Sequence changes in a nanobody directed at the ribosomal silencing factor RsfS

The surface covered by the binder is a mostly nonpolar patch on RsfS from Gammaproteobacteria, formed by a loop, the face of a β-sheet and a helical segment near the C-terminus, with acidic residues along one side. RsfS binds the large ribosomal subunit and hinders its joining with the small one. The binder is a nanobody, a single antibody domain that makes contact mainly through three loops, CDR1, CDR2 and CDR3. Every structure and every effect on binding described here was computed, not measured in a laboratory. Whether any of these designs really binds is unknown.

Target, RsfS: MNTLNFIIEKLDDLKAMDILHLDVRGKSPITDDMVICTGTSNRHVSSMAQKLIDECKKSGIETFGEEGKATADWVVVDFGQVIVHLMQQDSREMYQLEKLWA
Starting nanobody: EVQLQASGGGFVQPGGSLRLSCAASGSTLNLVYVGWFRQAPGKEREFVSAIFGPGGSLSYYADSVKGRFTISRDNSKNTVYLQMNSLRAEDTATYYCAPLHAAENKDDDDYWGQGTQVTVSS

Folding the sequences together gives this model.
């Protein structure tokens, strides 16, 4: 199972909502894939981010960076070839990250 | 329409330093994914550095500038900076800042604007 599919499967297991994958190969200089999903609360967003990082580490997938867990309205996790955005609904609507590459 | 203005270029000796600024007019949301790019005469525009994330703590650098350049963001000033240290003749180029998805529009010179010139010469 490749890194992208592993991450999506784990997000689904963690009850992430509205999981969206954007293929940004050739569009973004920093990654190949972006995954955006919604959590129900700041606690859910923070918990999903941490559990995803832990599960990826167990599977040999390195985390290159993480930001946003303190407030958890928007957490970004950089796995290199995949960047994951975990967001509460209001933040997802405000930033509209999917429109940047649509 | 994104309005990002690059400034701070100039003439500098090899080994010197410059700090470039990228100021957004309008919404600070334009700064959540920002990149620096550069183009030397006769060459294609190339990626230099990017900054992203809600607090601006995540960054990427091209291999040719790692360890010498530092990107940062000041949300209170609606500005992204590129601190360029240990400059070399090969860093001579026009430098542009743009939203990171602008890489899809690499053929549109009007999209990229005029940029700011950095010249490294003894």
């Amino acid at each position: 199972m490749n890194t992208l599919n592993f991450i999506i499967e784990k997000l689904d297991d963690l009850k992430a909502m509205d999981i969206l994958h954007l293929d940004v190969r050739g569009k973004s200089p920093i990654t190949d894939d972006m995954v955006i999903c919604t959590g129900t609360s700041n606690r859910h967003v923070s918990s999903m981010a941490q559990k995803l990082i832990d599960e990826c580490k167990k599977s040999g997938i390195e985390t290159f960076g993480e930001e946003g867990k303190a407030t958890a309205d928007w957490v970004v996790v950089d796995f290199g070839q995949v960047i994951v955005h975990l967001m509460q609904q209001d933040s997802r609507e405000m930033y509209q990250l999917e429109k940047l590459w649509a | 329409e994104v309005q990002l203005q690059a400034s701070g270029g100039g003439f500098v000796q090899p080994g010197g330093s410059l700090r470039l600024s990228c100021a957004a007019s309008g919404s600070t949301l334009n700064l959540v994914y920002v990149g620096w790019f550069r183009q030397a005469p006769g060459k294609e525009r190339e990626f230099v550095s990017a900054i992203f994330g809600p607090g601006g703590s995540l960054s990427y650098y091209a291999d040719s500038v790692k360890g010498r350049f530092t990107i940062s963001r000041d949300n209170s000033k609606n500005t992204v900076y590129l601190q360029m240290n240990s400059l070399r003749a090969e860093d001579t180029a026009t430098y542009y800042c743009a939203p990171l998805h602008a890489a899809e529009n690499k053929d549109d010179d009007d999209y990229w604007g005029q940029g700011t010139q950095v010249t490294v010469s003894s």

Residues are numbered sequentially along each chain. On the target, I30, M34, V76, I83, H85, L100 and W101 formed the middle of the patch, W74 and Y95 an aromatic edge, and E66, E67 and D78 the acidic side. In the starting model, binder L29, V32 and Y33 (CDR1) lay against the aromatic edge and the helical segment. F52 and L58 (CDR2) covered the sheet, residues 55 to 57 bonded to target E67, and binder L100 and H101 (CDR3) reached the loop and the helical segment. Replacements were tried in turn, each on the best design so far.

1. The first variant carried G56K + S57R in CDR2. G56 had made a backbone hydrogen bond to target E67; S57 had packed against E67 and bonded to it through both backbone and side chain. The pair was predicted to be harmful, and neither replacement was kept. K56 and R57 retained the backbone bonds to E67, and R57 added a side-chain bond to the backbone of E66. Basic residues beside acidic ones would seem favorable, so the contacts do not explain the loss.

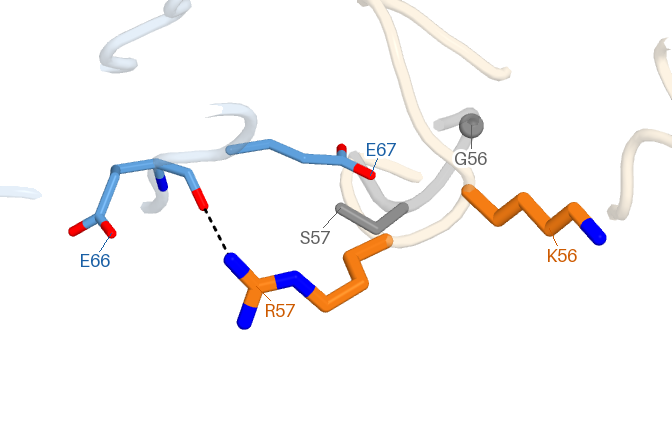
Close-up of G56K and S57R near target E66 and E67, with the old side chains gray, the new ones orange and the target's residues blue. In every panel, a dashed line is a polar contact in that particular model; the discussion ignores those that don't recur across predictions.

2. The next variant combined G55P (CDR2) + A102G (CDR3). G55 had made a backbone hydrogen bond to target E67, while A102 had touched nothing on the target. Together they were predicted to be helpful, and both were carried forward. P55 only grazed E67, and the bonds from G56 and S57 to E67 disappeared, while P54 reached G68 and binder L100 reached W101. The contacts give no clear reason for the gain, nor can it be divided between the two replacements.

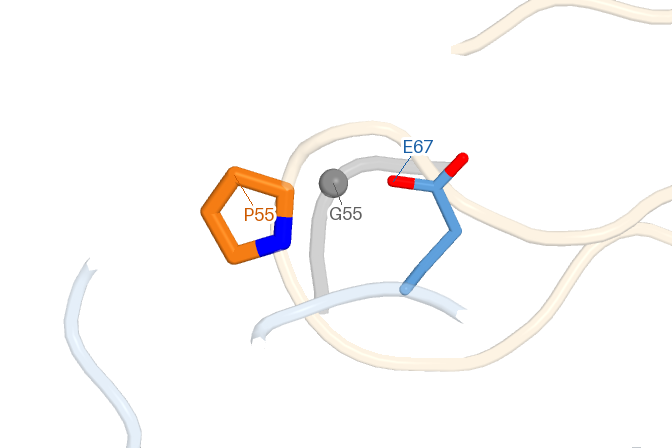
Close-up of G55P beside target E67.

3. Y33W + G53M + H101T touched all three loops. Y33 had packed on target M34, H85 and W101 and hydrogen-bonded to H85; G53 had lightly touched W74 and V76; H101 had lain against L100 and W101. The set was predicted to be strongly harmful and was dropped. The model no longer placed the binder with confidence, so no new contacts can be read. Tryptophan is larger than tyrosine and lacks its hydroxyl, which may have contributed, but the three effects cannot be separated.

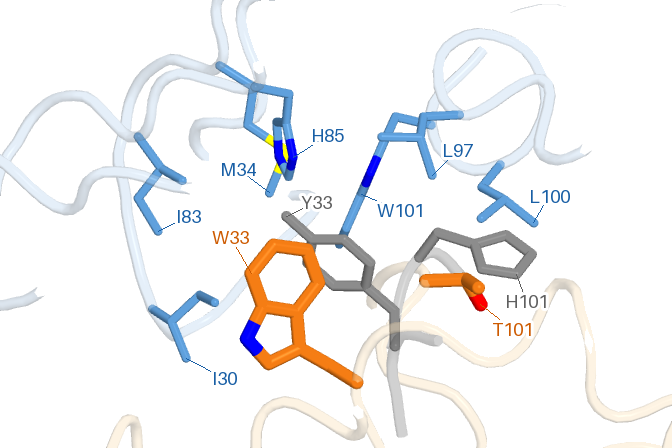
Close-up of Y33W and H101T, with target M34, H85, L100 and W101 among the residues drawn.

4. L29Q (CDR1) + P54F (CDR2) followed. L29 had packed on target M94 and Y95, and P54 on E67, G68, W74 and V76. This variant, too, was predicted to be strongly harmful, and the best design so far stood. Q29 made no steady contact, F54 kept only W74, and Y33 lost M34. A polar glutamine probably suited the nonpolar surroundings of L29 poorly, though the share owed to F54 is unknown.

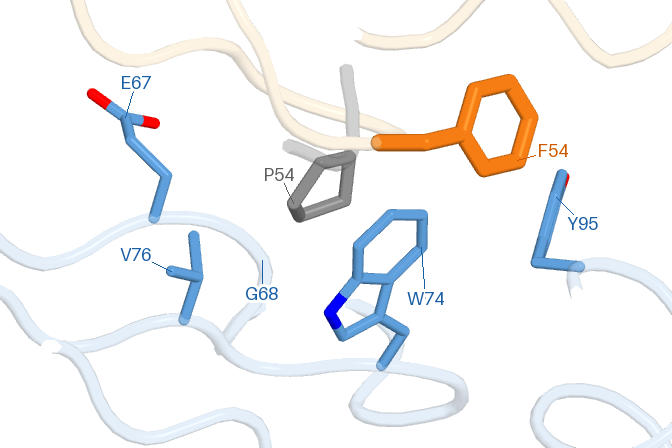
Close-up of P54F near target E67, G68, W74, V76 and Y95.

5. Y33L + G53S returned to two positions already tried. Y33 still packed on target M34, H85 and W101 with a hydrogen bond to H85, and G53 still brushed W74 and V76. The computed effect was again strongly harmful, and neither replacement was adopted. L33 packed on I30 and W101 but had no hydrogen bond, and S53 made no steady contact. P54 also let go of E67 and G68. Leucine has neither the aromatic ring nor the hydroxyl of tyrosine, a likely part of the cost.

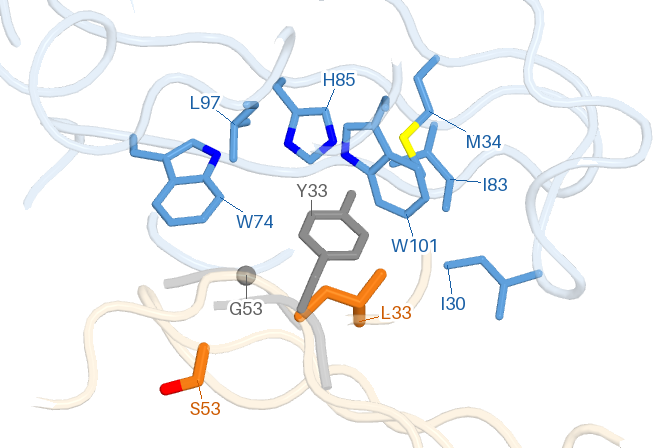
Close-up of Y33L and G53S, with target I30, M34, W74, H85 and W101 among the residues drawn.

6. L100P was a single replacement in CDR3. Binder L100 had packed on target P29, I30 and W101. The change was predicted to be helpful and was carried forward. P100 packed on target L100 and W101 instead, and F52 gained H85, L100 and W101, while Y33 gave up M34 and both its packing and its hydrogen bond at H85. The smaller, still nonpolar proline may have let F52 settle more fully against the patch.

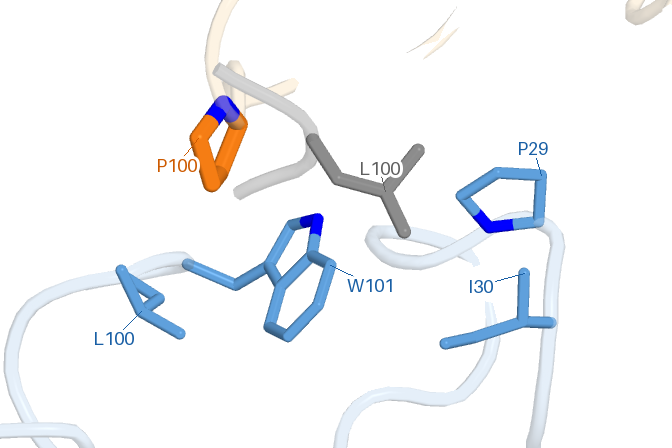
Close-up of L100P near target P29, I30, L100 and W101.

7. S57P (CDR2) + H101P (CDR3) came next. By now S57 only grazed target E67, and H101 only grazed K27 and W101. The pair was predicted to be harmful, and the best design so far was left unchanged. P57 and P101 still grazed E67 and K27 respectively, and F52 lost target L100. Such small shifts account for little of the effect and do not show which replacement was responsible.

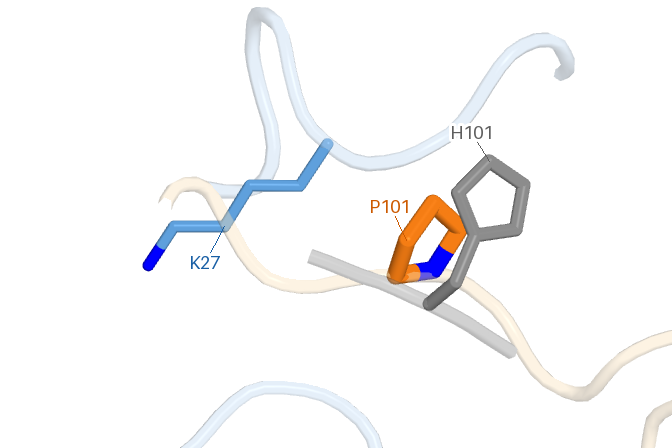
Close-up of H101P near target K27.

8. L58S tested one CDR2 position alone. L58 had packed on target G65, E67 and V76. The replacement was predicted to be strongly harmful and was not kept. The binder's placement became uncertain, leaving no reliable contacts to describe. Serine is small and polar, so it probably could not fill the nonpolar space that leucine had occupied.

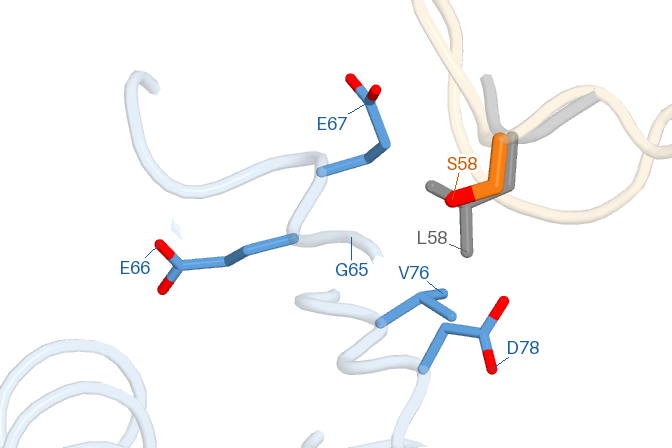
Close-up of L58S, with target G65, E67 and V76 among the residues drawn.

9. N30Q + V32T (CDR1) + S57P (CDR2) were introduced together. N30 had grazed target Y95, V32 had packed on W74 and Y95, and S57 had grazed E67. The set was predicted to be helpful, and all three were carried forward. Q30 now packed on Y95, T32 added L97 to its earlier partners, and P57 still only grazed E67. Y33 packed on and hydrogen-bonded to S28, while F52 gained M34 and lost L100. Glutamine's greater length may have aided its contact with Y95, but the gain belongs to the set.

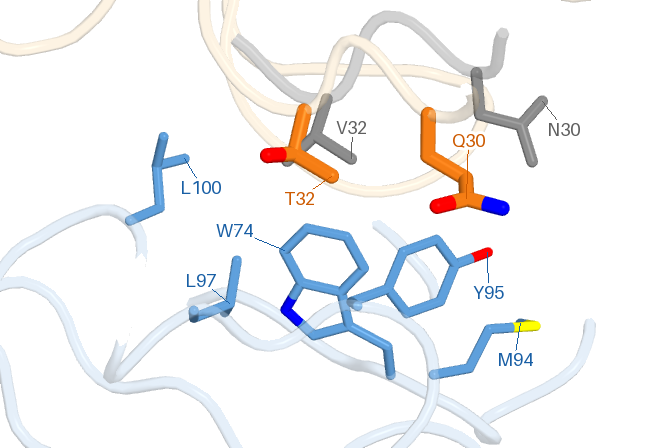
Close-up of N30Q and V32T, with target W74, Y95 and L97 among the residues drawn.

10. L29S altered CDR1 alone. In the best design so far, L29 had no steady contact with the target. The replacement was nevertheless predicted to be strongly harmful, and L29 was retained. S29 likewise made no steady contact, so the interface does not explain the result. One possibility is that a nonpolar side chain here supports the binder's own loop.

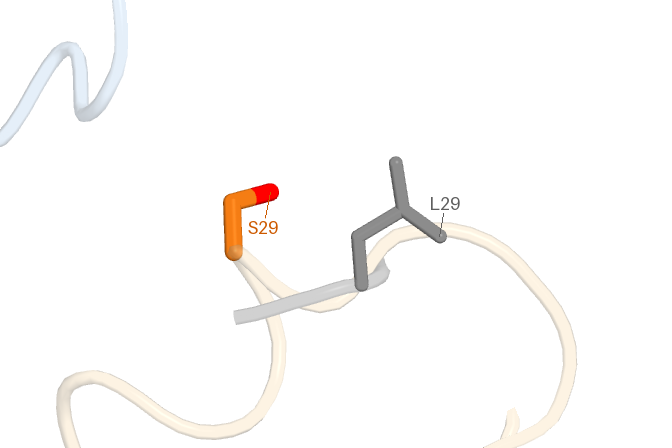
Close-up of L29S, with the old binder laid onto the new pose and no target residue close enough to be drawn.

11. P54R (CDR2) + H101P (CDR3) were then combined. P54 had packed on target W74 and V76, and H101 had shared a backbone-to-backbone hydrogen bond with K27. The outcome was predicted to be strongly harmful, so neither was kept. R54 formed a salt bridge with D73, packed on W74 and Y95 and hydrogen-bonded to Y95. P101, however, merely grazed K27, Y33 lost S28, and F52 lost M34. The added charge pairing evidently did not offset the rest, though the two effects remain entangled.

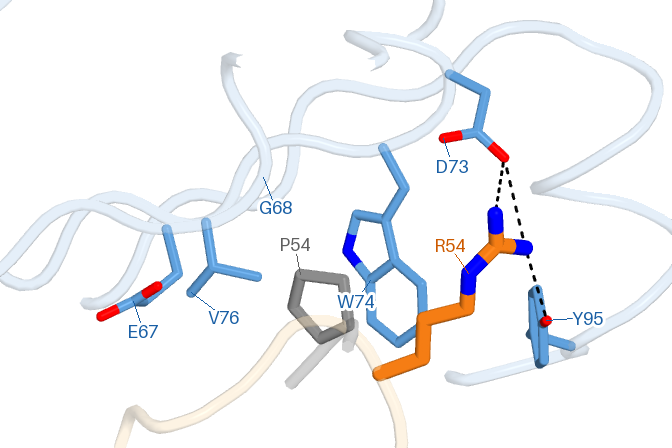
Close-up of P54R, with target D73, W74, V76 and Y95 among the residues drawn.

12. L29S + P54R + K106Y spanned all three loops. Neither L29 nor K106 had held a steady target contact, whereas P54 had packed on W74 and V76. The variant was predicted to be strongly harmful and was set aside. Its pose was too uncertain for contacts to be assigned. L29S had been strongly harmful alone, which may suffice here; the other two replacements cannot be judged from this result.

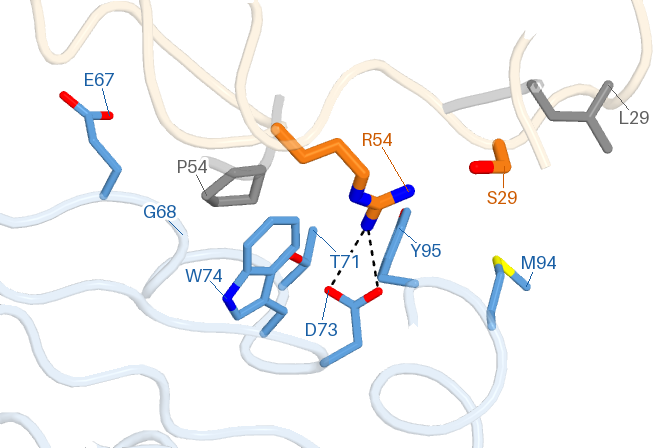
Close-up of L29S and P54R, with target D73, W74, M94 and Y95 among the residues drawn.

13. P54R + A103G + K106Y kept L29 in place. P54 had again packed on target W74 and V76; A103 and K106, both in CDR3, had made no steady contact. The prediction was strongly harmful, and the best design so far remained in force. Again, no dependable pose emerged. Exchanging a compact nonpolar residue for a long charged one beside W74 and V76 is a plausible cause, but not an isolated one.

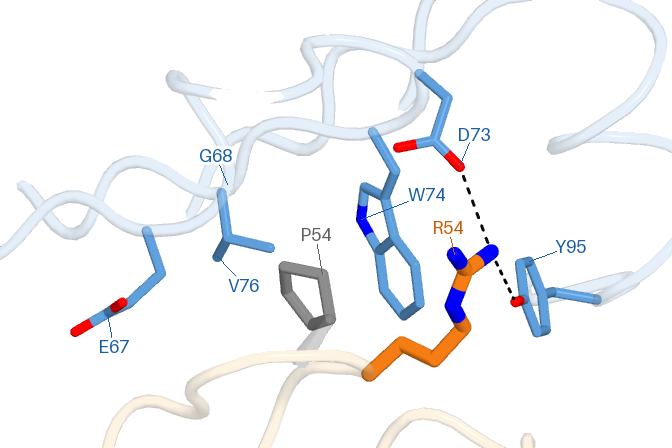
Close-up of P54R, with target D73, W74, V76 and Y95 among the residues drawn.

14. F52H + P57Y + L58F changed three CDR2 positions. F52 had packed on target I30, M34, H85 and W101, P57 had grazed E67, and L58 had packed on G65, E67 and V76. The combination was predicted to be strongly harmful, and none of it was adopted. The binder could not be placed reliably. Histidine is smaller and more polar than phenylalanine, so it probably suited the nonpolar center less well, though the other two changes may also have contributed.

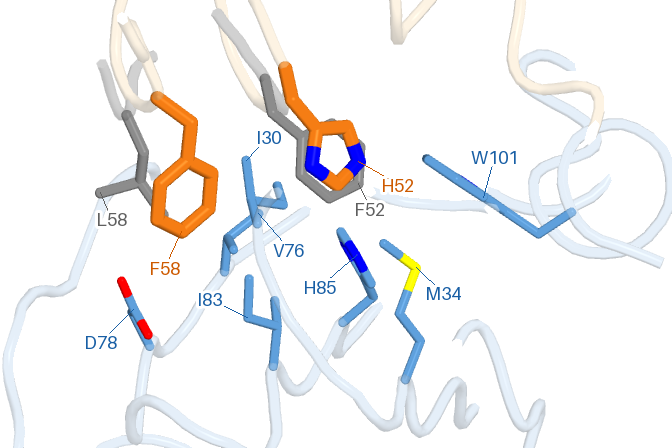
Close-up of F52H and L58F, with target I30, M34, V76, H85 and W101 among the residues drawn.

15. A50P + L58W (CDR2) + G102N (CDR3) followed. A50 had lightly touched target I30, L58 had packed on G65, E67 and V76, and G102 had lightly touched G26 and K27. This variant was predicted to be strongly harmful and was rejected. No trustworthy set of contacts resulted. Tryptophan may have been too bulky for the space held by L58, but the three changes were not separated.

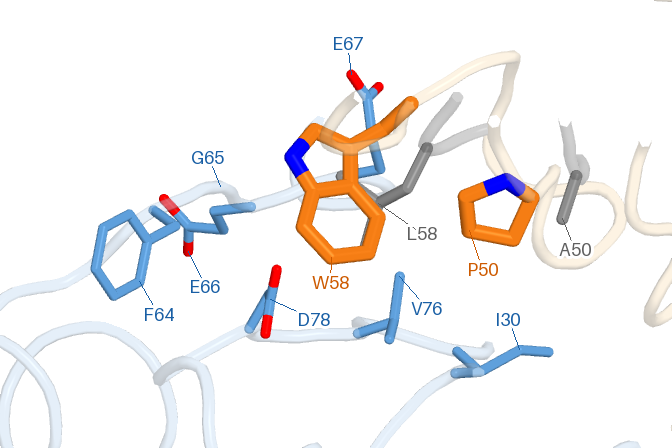
Close-up of A50P and L58W, with target I30, G65, E67 and V76 among the residues drawn.

16. H101P + K106Y were both in CDR3. H101 had shared its backbone-to-backbone hydrogen bond with target K27, and K106 had made no steady contact. The pair was predicted to be strongly harmful, and both original residues stayed. P101 only grazed K27, and Y106 still touched nothing steadily. L29 gained M94 and Y95, but T32 lost Y95 and Y33 lost S28. Fewer polar contacts may explain part of the effect, without showing which replacement caused it.

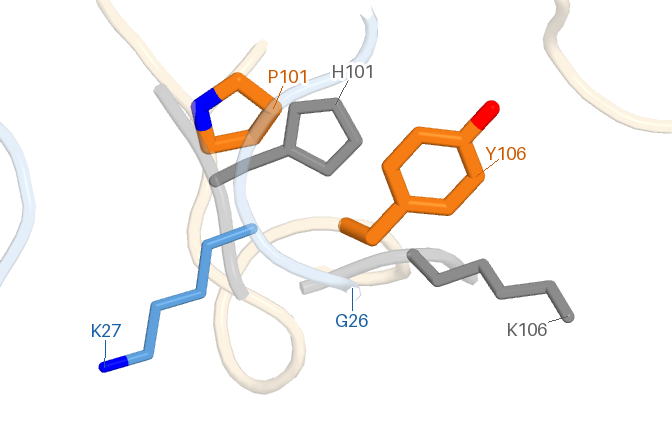
Close-up of H101P and K106Y near target G26 and K27.

17. L29S + P54R paired two replacements seen before. L29 had no steady target contact, and P54 packed on W74 and V76. The pair was predicted to be strongly harmful and was not carried forward. The binder again lacked a confident placement. The loss of nonpolar L29 is a sufficient explanation, since L29S had the same effect alone; the part played by R54 stays unresolved.

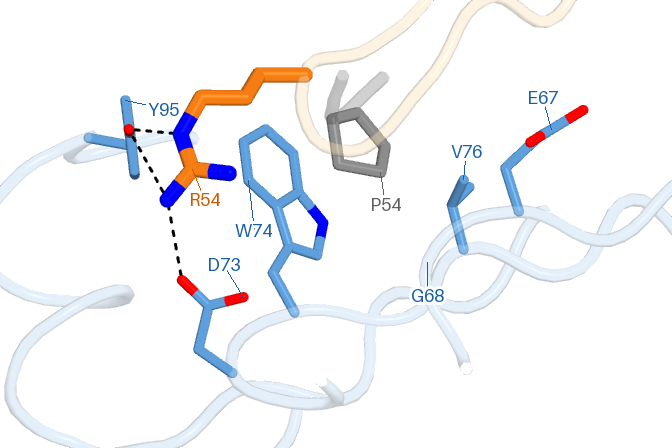
Close-up of P54R, with target D73, W74, V76 and Y95 among the residues drawn.

The best design overall was the variant of paragraph 9, which united G55P + A102G, L100P, and N30Q + V32T + S57P. It was predicted to be far better than the starting nanobody, with a confidently modelled interface.

Final nanobody: EVQLQASGGGFVQPGGSLRLSCAASGSTLQLTYVGWFRQAPGKEREFVSAIFGPPGPLSYYADSVKGRFTISRDNSKNTVYLQMNSLRAEDTATYYCAPPHGAENKDDDDYWGQGTQVTVSS

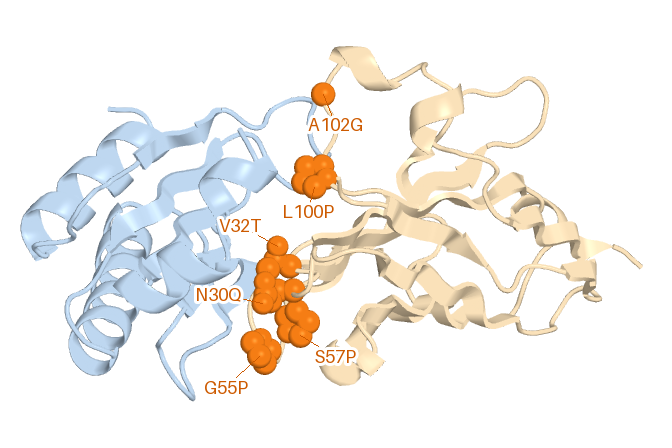
The whole final complex, with the target pale blue, the binder pale orange and the side chains that differ from the start shown as orange spheres.

What this target wants from a binder, as far as these predictions show, is a nonpolar and aromatic core with a few polar contacts around it. They favor F52 against I30, M34, H85 and W101, although its only replacement, histidine, came with other changes. They favor leucine at 58, beside G65, E67 and V76: serine failed there alone, and phenylalanine and tryptophan failed in groups. Tyrosine at 33 combines an aromatic ring with a hydroxyl near S28, I30 and W101; tryptophan and leucine both fared badly, each alongside a change at 53.

At position 100, a compact nonpolar proline facing target L100 and W101 was favored on its own evidence. Q30 and T32 suited the edge formed by W74, Y95 and L97, but they were tested only together and with S57P. P55 and G102 likewise share their credit. Proline at 57 appeared in one harmful set and one helpful set, so its own value is open.

The predictions advise against polar residues at 29, even where that side chain does not touch the target. They also favor keeping P54 beside W74 and V76, since every set with phenylalanine or arginine there did badly, and keeping H101 near K27, since every set with proline or threonine there lost ground. Neither position was tested alone. Finally, added positive charge near E66, E67 or D73 brought no predicted benefit, even where new hydrogen bonds or a salt bridge formed; new polar contacts at the rim should not be assumed to repay a disturbed core.